Student: The target is a head-tail connector protein from Anaerotignum, possibly just one domain of it. Its sequence is: MKISDLTIEEVKLFCRAEGEAEEDILFAAIMDAGKQFIQSQTGMSEEEIDTKADLTLAFLMLAADMYENRTYTILTSGKTPNINPAASAIINQYCRIIL

The starting minibinder has 91 residues: SNSRLIAHMDVILASGRIVPFEVRQRRTSEGLDRILRPADESAVSPDELERIKADLRAMANQIMNAIREVLRTGRTVLVPGPVNLRIRPVQ

Modelled complex:
Amino acid sequence: MKISDLTIEEVKLFCRAEGEAEEDILFAAIMDAGKQFIQSQTGMSEEEIDTKADLTLAFLMLAADMYENRTYTILTSGKTPNINPAASAIINQYCRIIL
Amino acid sequence: SNSRLIAHMDVILASGRIVPFEVRQRRTSEGLDRILRPADESAVSPDELERIKADLRAMANQIMNAIREVLRTGRTVLVPGPVNLRIRPVQ
Repeated sequence: MKISDLTIEEVKLFCRAEGEAEEDILFAAIMDAGKQFIQSQTGMSEEEIDTKADLTLAFLMLAADMYENRTYTILTSGKTPNINPAASAIINQYCRIIL
Repeated sequence: SNSRLIAHMDVILASGRIVPFEVRQRRTSEGLDRILRPADESAVSPDELERIKADLRAMANQIMNAIREVLRTGRTVLVPGPVNLRIRPVQ
């Protein structure tokens, strides 16, 4: 499943969130912030991250973290956030240090 | 020719000697490789280079985060560790 195939309702379900239309705006912002974060960390375009099924799992983990903590602005602030280590491990497979 | 210079990394040894490295980036089918190599390979012995590489491996996550910060902000980032690092933007 690709990130682009995920609906707001599917992301809410993963985050254990049912909501009204106002939560749709929040989840749209969370989803946009999650995509931008993965792109910034990997140097990949939106289209490129869409080809990696394990990045879809990392994206859902980021969304759950942001929803649980209401912290999506931290991902966009430019500081290195504390994120789920499993999501970080997946993301870092796509940007490696070579010695 | 498939890599580009994205940052400089000064490796500051315990002696105070500075060994300049380049940080180069290469796009691959699996994402990005960030390649750390001495700017002048003749300036370090092979034995010393291997010791530096071992220290850099131990700091790999810190180096990754510092490179990301340099690229985002354009500012120099200092990384303490078994060696001290100064990671600088390309001017």

Where does it sit?

Tutor: Mainly along the target's C-terminal strand and tip, C95 to L99, beside target helix residues Q41, T42 and N92. The binder's third strand pairs with that strand, and its helix packs alongside. All structures and binding changes here are computed, with nothing measured in a lab.

Student: Binder R27, in the second strand, hydrogen-bonds to target G43's backbone and forms a salt bridge with E48. Binder L32, in the third, pairs with target Y94 and R96 and packs against T42, G43 and C95. Is the predicted effect of R27->F + L32->F on affinity positive, negative or null?

Tutor: Strongly negative. The binder can no longer be placed reliably. Lost polar contacts or crowding could each be responsible. The start remains the incumbent, the best design so far, on which each variant builds.

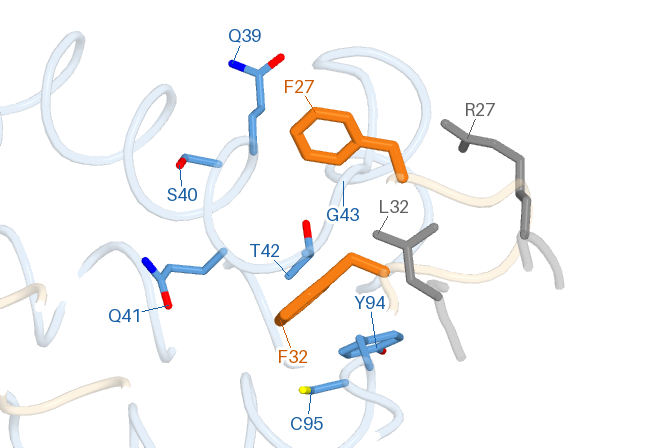
R27->F + L32->F near target T42, G43, Y94 and C95, with old side chains gray, new ones orange and target residues blue. The close-ups each come from a single predicted structure, whose polar contacts are dashed; the text follows the consensus of the predictions, so the two can differ.

Student: Binder M64, in the helix, lies against target C95, R96 and I97. If the incumbent acquires M64->R, which way does predicted binding move?

Tutor: Upward, and this becomes the incumbent. Arginine touches target N92, C95 and I97 and hydrogen-bonds to C95's backbone, so it probably combines packing with a polar anchor. Elsewhere, binder E30 gains a salt bridge with target K52.

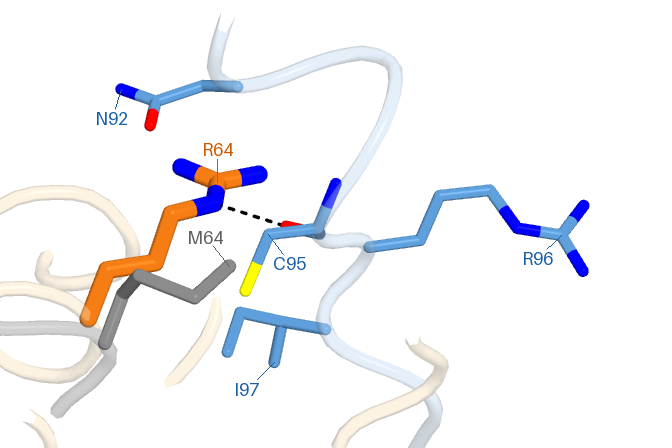
M64->R beside target N92, C95, R96 and I97.

Student: Binder loop residue S3 has no steady contact, while strand residue D33 bridges to target R96 and touches I98. Does S3->P + D33->E leave predicted affinity intact?

Tutor: No, predicted affinity increases, and both edits carry forward. E33 keeps the salt bridge and packs against target R96, while P3 still lacks a steady partner. Glutamate's longer reach may help, but the edits aren't tested separately.

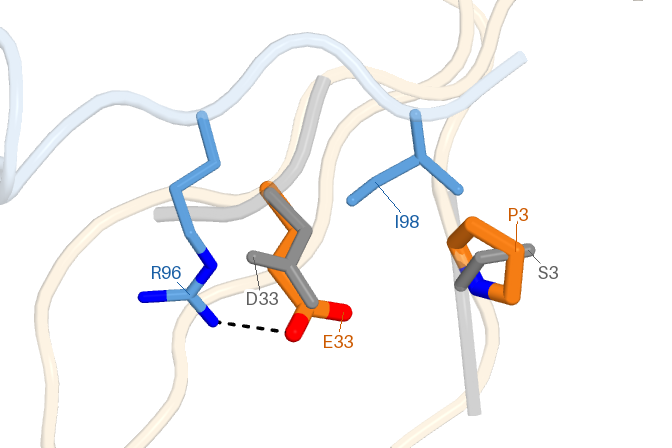
S3->P + D33->E, with target R96 and I98.

Student: Binder helix residues K53 and L56 both touch target L99. Is K53->A + L56->F expected to increase affinity?

Tutor: No real change is expected, so the incumbent stays. Both replacements still touch L99, although binder R37 loses its contacts with the target's tip. The packing around this leucine seems to allow some variation.

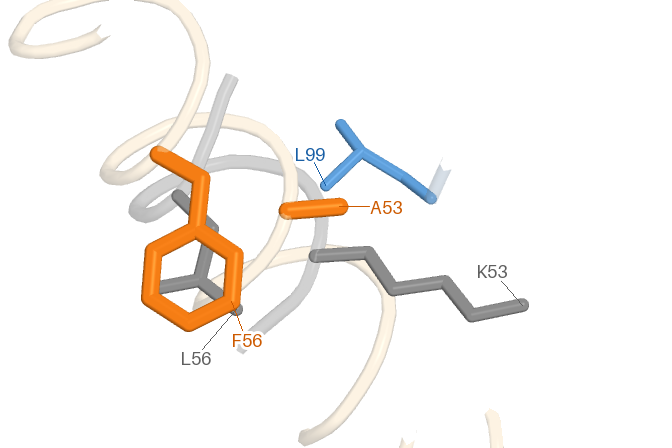
K53->A + L56->F around target L99.

Student: Binder S29, in a loop, grazes target K52, and helix residue R68 hydrogen-bonds to target Q41 and N92. With S29->F + R68->Y, is modelled binding tightened or loosened?

Tutor: Loosened, by the look of the prediction. F29 still only grazes K52, while Y68 rests against target S40 without arginine's hydrogen bonds. Their loss is a plausible cause, though F29 may contribute.

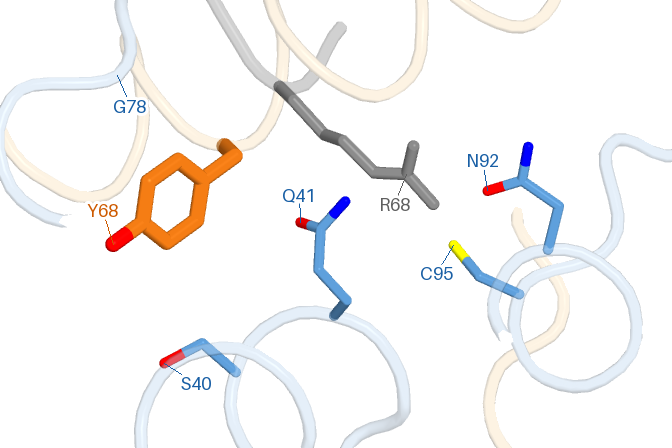
R68->Y near target S40, Q41 and N92.

Student: Binder R27 holds target G43 and E48, while helix residue I63 just brushes target I97. Is R27->K + I63->V likely to make the binder stickier?

Tutor: No, predicted binding is about the same, and neither edit is kept. K27 retains the E48 salt bridge without the G43 hydrogen bond, suggesting that bond is dispensable. V63 stays marginal.

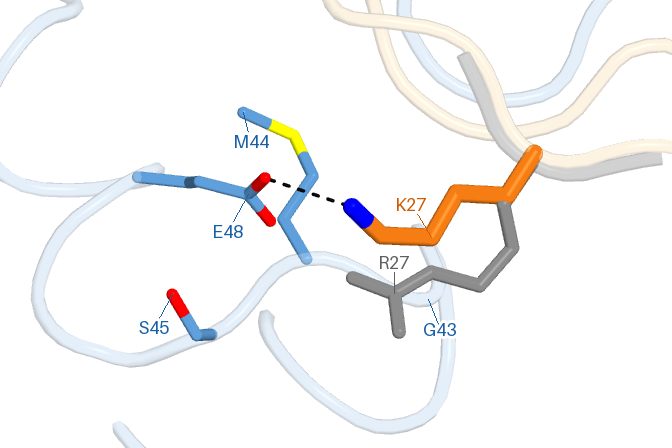
R27->K beside target G43 and E48.

Student: Binder loop residue E30 forms a salt bridge with target K52. Is the computed effect of E30->K on affinity positive, negative or null?

Tutor: Negative. The bridge disappears, and K30 only skims target M44, Q93 and Y94. This lone edit suggests that a negative charge suits the spot facing the target's lysine.

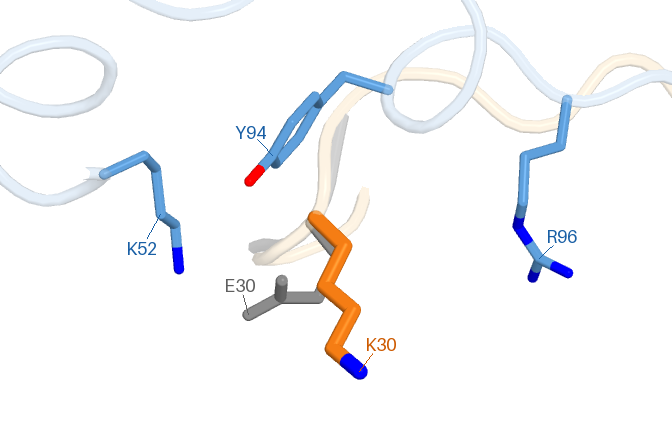
E30->K with target K52, Y94 and R96.

Student: Binder E30 has that bridge, and strand residue R34 touches target C95 while pairing with the backbone of R96 and I98. Where would E30->I + R34->K move predicted binding?

Tutor: Downward, most likely. K34 keeps the pairing but leaves C95, and I30 cannot form a salt bridge. Binder E33 also loses its bridge to target R96. Poorer charge pairing and packing may both matter.

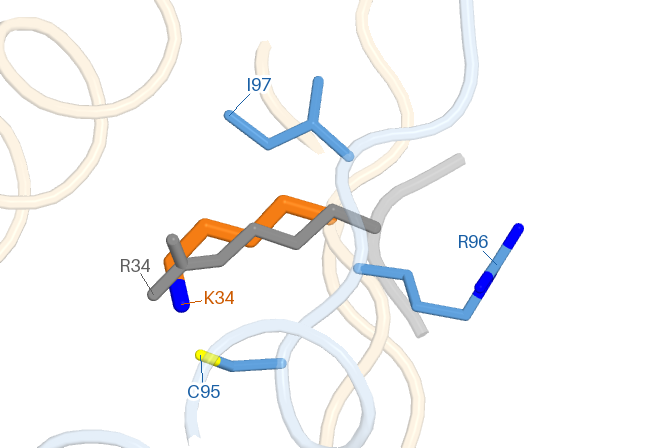
R34->K beside target C95, R96 and I97.

Student: Binder strand residue R37 hydrogen-bonds to the backbone of target I98 and L99, and binder R68 to target Q41 and N92. Does R37->V + R68->A leave affinity intact?

Tutor: No, predicted affinity drops. Neither replacement keeps a steady contact, presumably because short nonpolar side chains lack arginine's reach and hydrogen-bond donors. This variant alone cannot divide the blame.

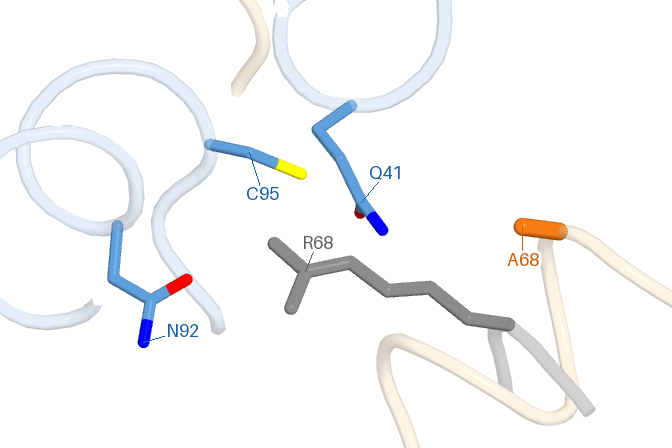
R68->A with target Q41, N92 and C95.

Student: Binder loop residue G31 lightly touches target T42, M44 and Y94, and strand residue I35 rests on target I98. Is G31->N + I35->Q expected to increase affinity?

Tutor: No, a large decrease is expected. N31 packs against target Y94 and R96, and Q35 still meets I98, but hydrogen bonds from binder R37 to target L99 and binder R68 to target Q41 vanish. Perhaps the loop needs glycine's flexibility, or I98 prefers a hydrophobic neighbour.

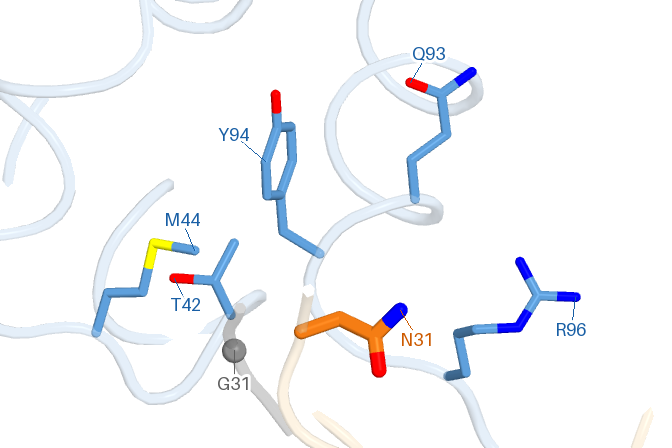
G31->N among target T42, M44, Y94 and R96.

Student: Binder strand residue L36 pairs with target I98 and touches I97 and L99, and binder K53 also touches L99. Does L36->Y + K53->L tighten or loosen binding?

Tutor: It loosens it, in the prediction. Both replacements keep those contacts, but binder R37 lets go of the target's tip. That also happens with K53->A + L56->F at no clear cost, so tyrosine's bulk may be the better explanation.

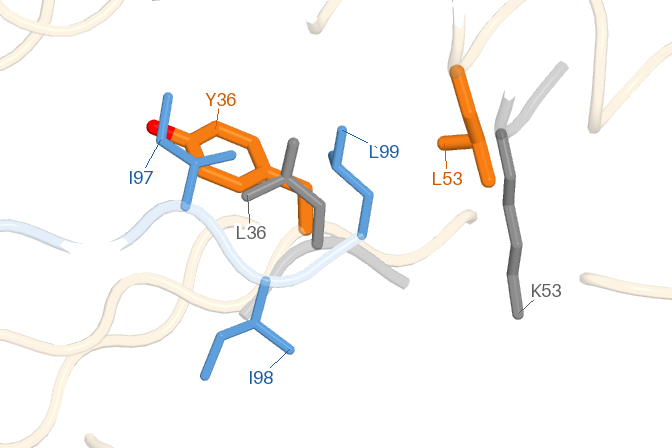
L36->Y + K53->L around target I97, I98 and L99.

Student: Binder L32 nestles against target T42, G43 and C95, while helix residue A60 scarcely reaches target I97. Is L32->M + A60->Q likely to make the binder stickier?

Tutor: No, it is predicted to be less sticky. M32 keeps its backbone bonds but loses the G43 contact, and Q60 now presses against I97. The contacts don't clearly explain the decline.

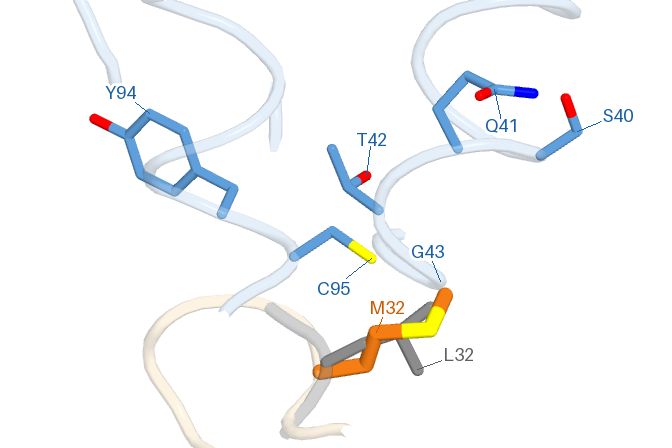
L32->M near target T42, G43, Y94 and C95.

Student: Binder L32 and R34 both pair with the target's backbone and touch its C95. Is the predicted effect of L32->N + R34->L positive, negative or null?

Tutor: Essentially null, so the incumbent stays. Both keep their backbone bonds, N32 packs only against target T42, and L34 touches C95. Pairing may matter more than hydrophobicity at position 32, unless L34 offsets a loss.

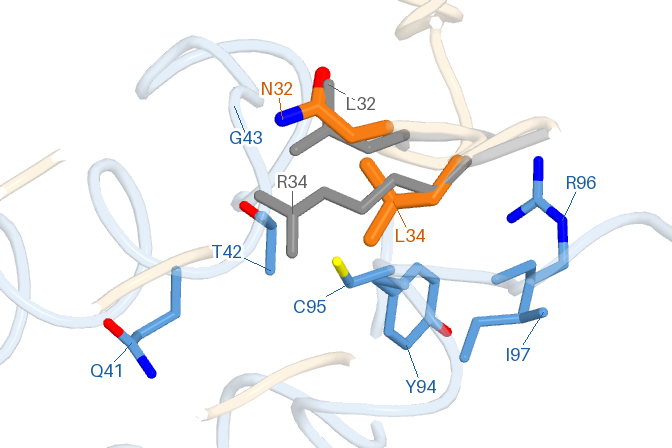
L32->N + R34->L along target T42, Y94, C95 and R96.

Student: Binder E22, in the second strand, has no steady contact, and R34's side chain lies on target C95. If the incumbent acquires E22->R + R34->W, which way does binding move?

Tutor: Upward, the prediction says, making this the new incumbent. W34 keeps the backbone pairing and covers both target C95 and I97, while R22 finds no steady partner. The broad ring plausibly suits that hydrophobic patch, though its contribution isn't isolated.

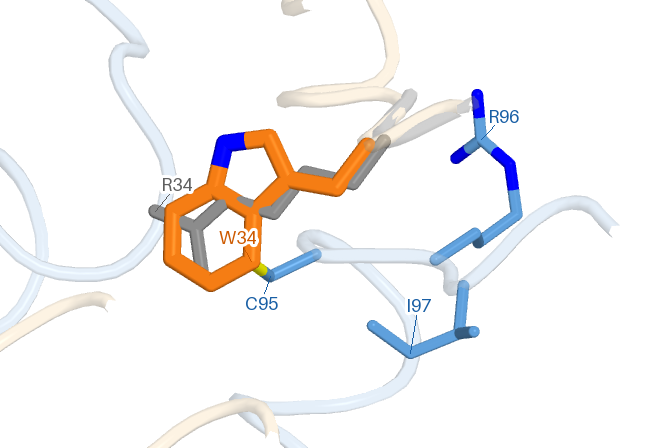
R34->W beside target C95, R96 and I97.

Student: Binder R37 hydrogen-bonds to target I98 and L99, and helix residue R72 leans on target G78. Does R37->Y + R72->K leave affinity intact?

Tutor: Yes, predicted affinity is roughly intact, and the incumbent stands. Y37 has no steady contact and K72 only grazes G78, so both arginines look replaceable. That points toward position 68 in the earlier R37->V + R68->A decline.

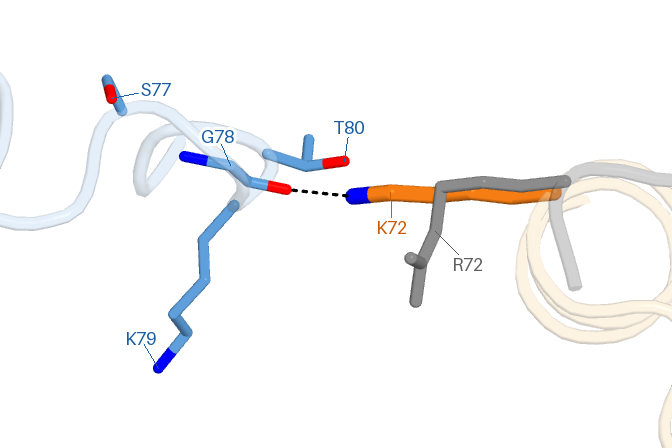
R72->K near target G78, K79 and T80.

Student: Binder R68 hydrogen-bonds to target N92 and to Q41's side chain and backbone, while binder R72 touches target G78. Is R68->Q + R72->L expected to increase affinity?

Tutor: No, a large decrease is expected. Q68 keeps only a hydrogen bond to Q41, and L72 loses steady contact. Every variant replacing R68 fares worse, suggesting its polar network matters, although each carries a second edit.

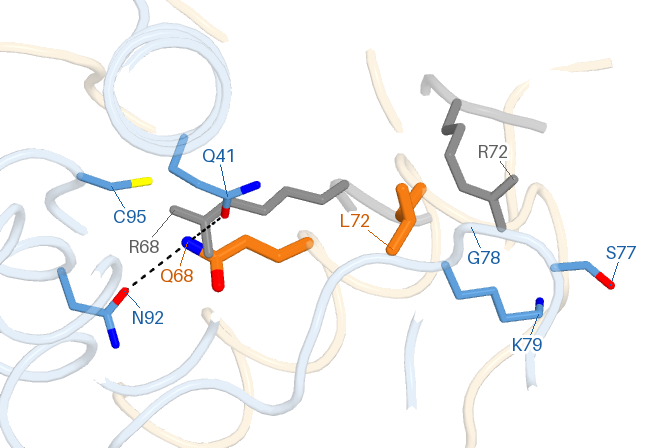
R68->Q + R72->L with target Q41, G78 and N92.

Student: Binder E33 bridges to target R96 and packs against it and I98, and binder R72 meets target G78. With E33->R + R72->Q, is modelled binding tightened or loosened?

Tutor: Seemingly neither, so the edits aren't kept. R33 retains the packing despite putting like charges close together, and Q72 still meets G78. The salt bridge appears less important than having a long side chain there.

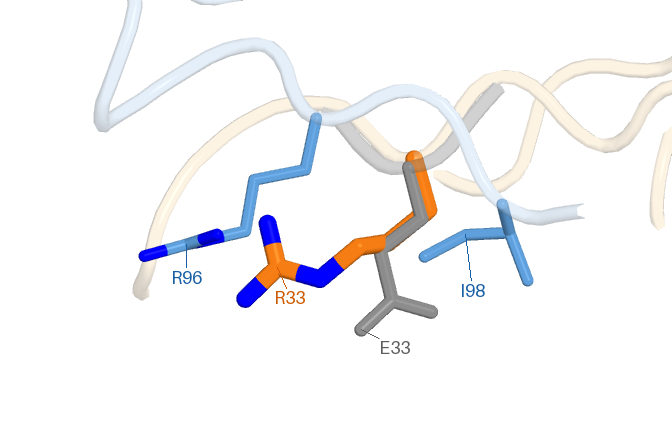
E33->R beside target R96 and I98.

Student: Binder R64 touches target N92, C95 and I97 and hydrogen-bonds to C95's backbone, while binder R72 rests on target G78. Is R64->V + R72->K likely to make the binder stickier?

Tutor: No, less sticky is the prediction. V64 still touches N92 and I97 but loses C95, and K72 shifts to target T80 and P81. Since R72->K is tolerated in another variant, valine's short reach is the likelier cause.

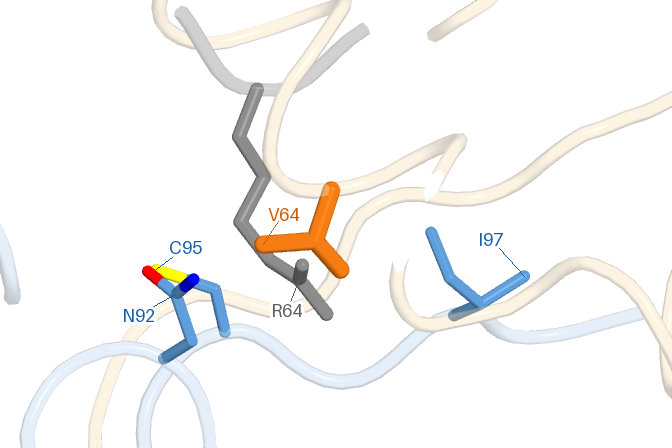
R64->V with target N92, C95 and I97.

Student: Which design comes out best overall?

Tutor: The incumbent carrying S3->P + E22->R + D33->E + R34->W + M64->R. It is predicted to bind far better than the start, with a confidently modelled interface. Its sequence is: SNPRLIAHMDVILASGRIVPFRVRQRRTSEGLEWILRPADESAVSPDELERIKADLRAMANQIRNAIREVLRTGRTVLVPGPVNLRIRPVQ

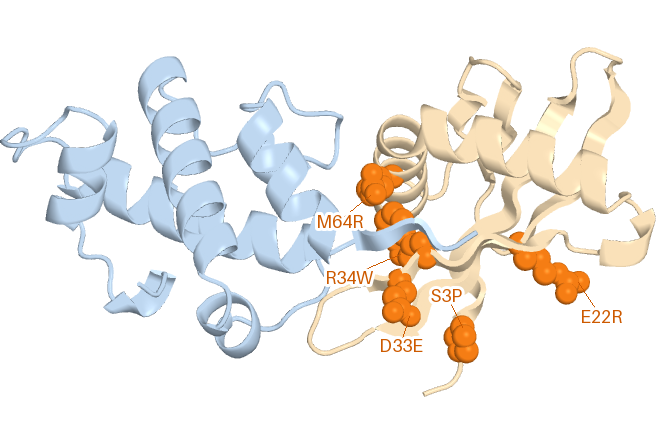
The whole final complex, with the target pale blue, the binder pale orange and side chains that differ from the start as orange spheres.

Student: So what does this target want from a binder?

Tutor: The predictions favor a strand whose positions 32, 34 and 36 pair with the backbone of the target's C-terminal stretch. They favor hydrophobic cover there, apparently tryptophan at 34 over target C95 and I97, with I35 and L36 retained. From the binder's helix they favor arginines at 64 and 68, reaching target C95, Q41 and N92, and from its loop an acidic residue at 30 facing target K52. Binder positions 33, 37 and 72 look more forgiving.

They disfavor removing that loop charge, shortening R64 or replacing R68. With less certainty about which edit is responsible, they also disfavor bulky aromatics at 27 and 32 together, tyrosine at 36, methionine at 32 with glutamine at 60, and polar replacements for G31 and I35 together.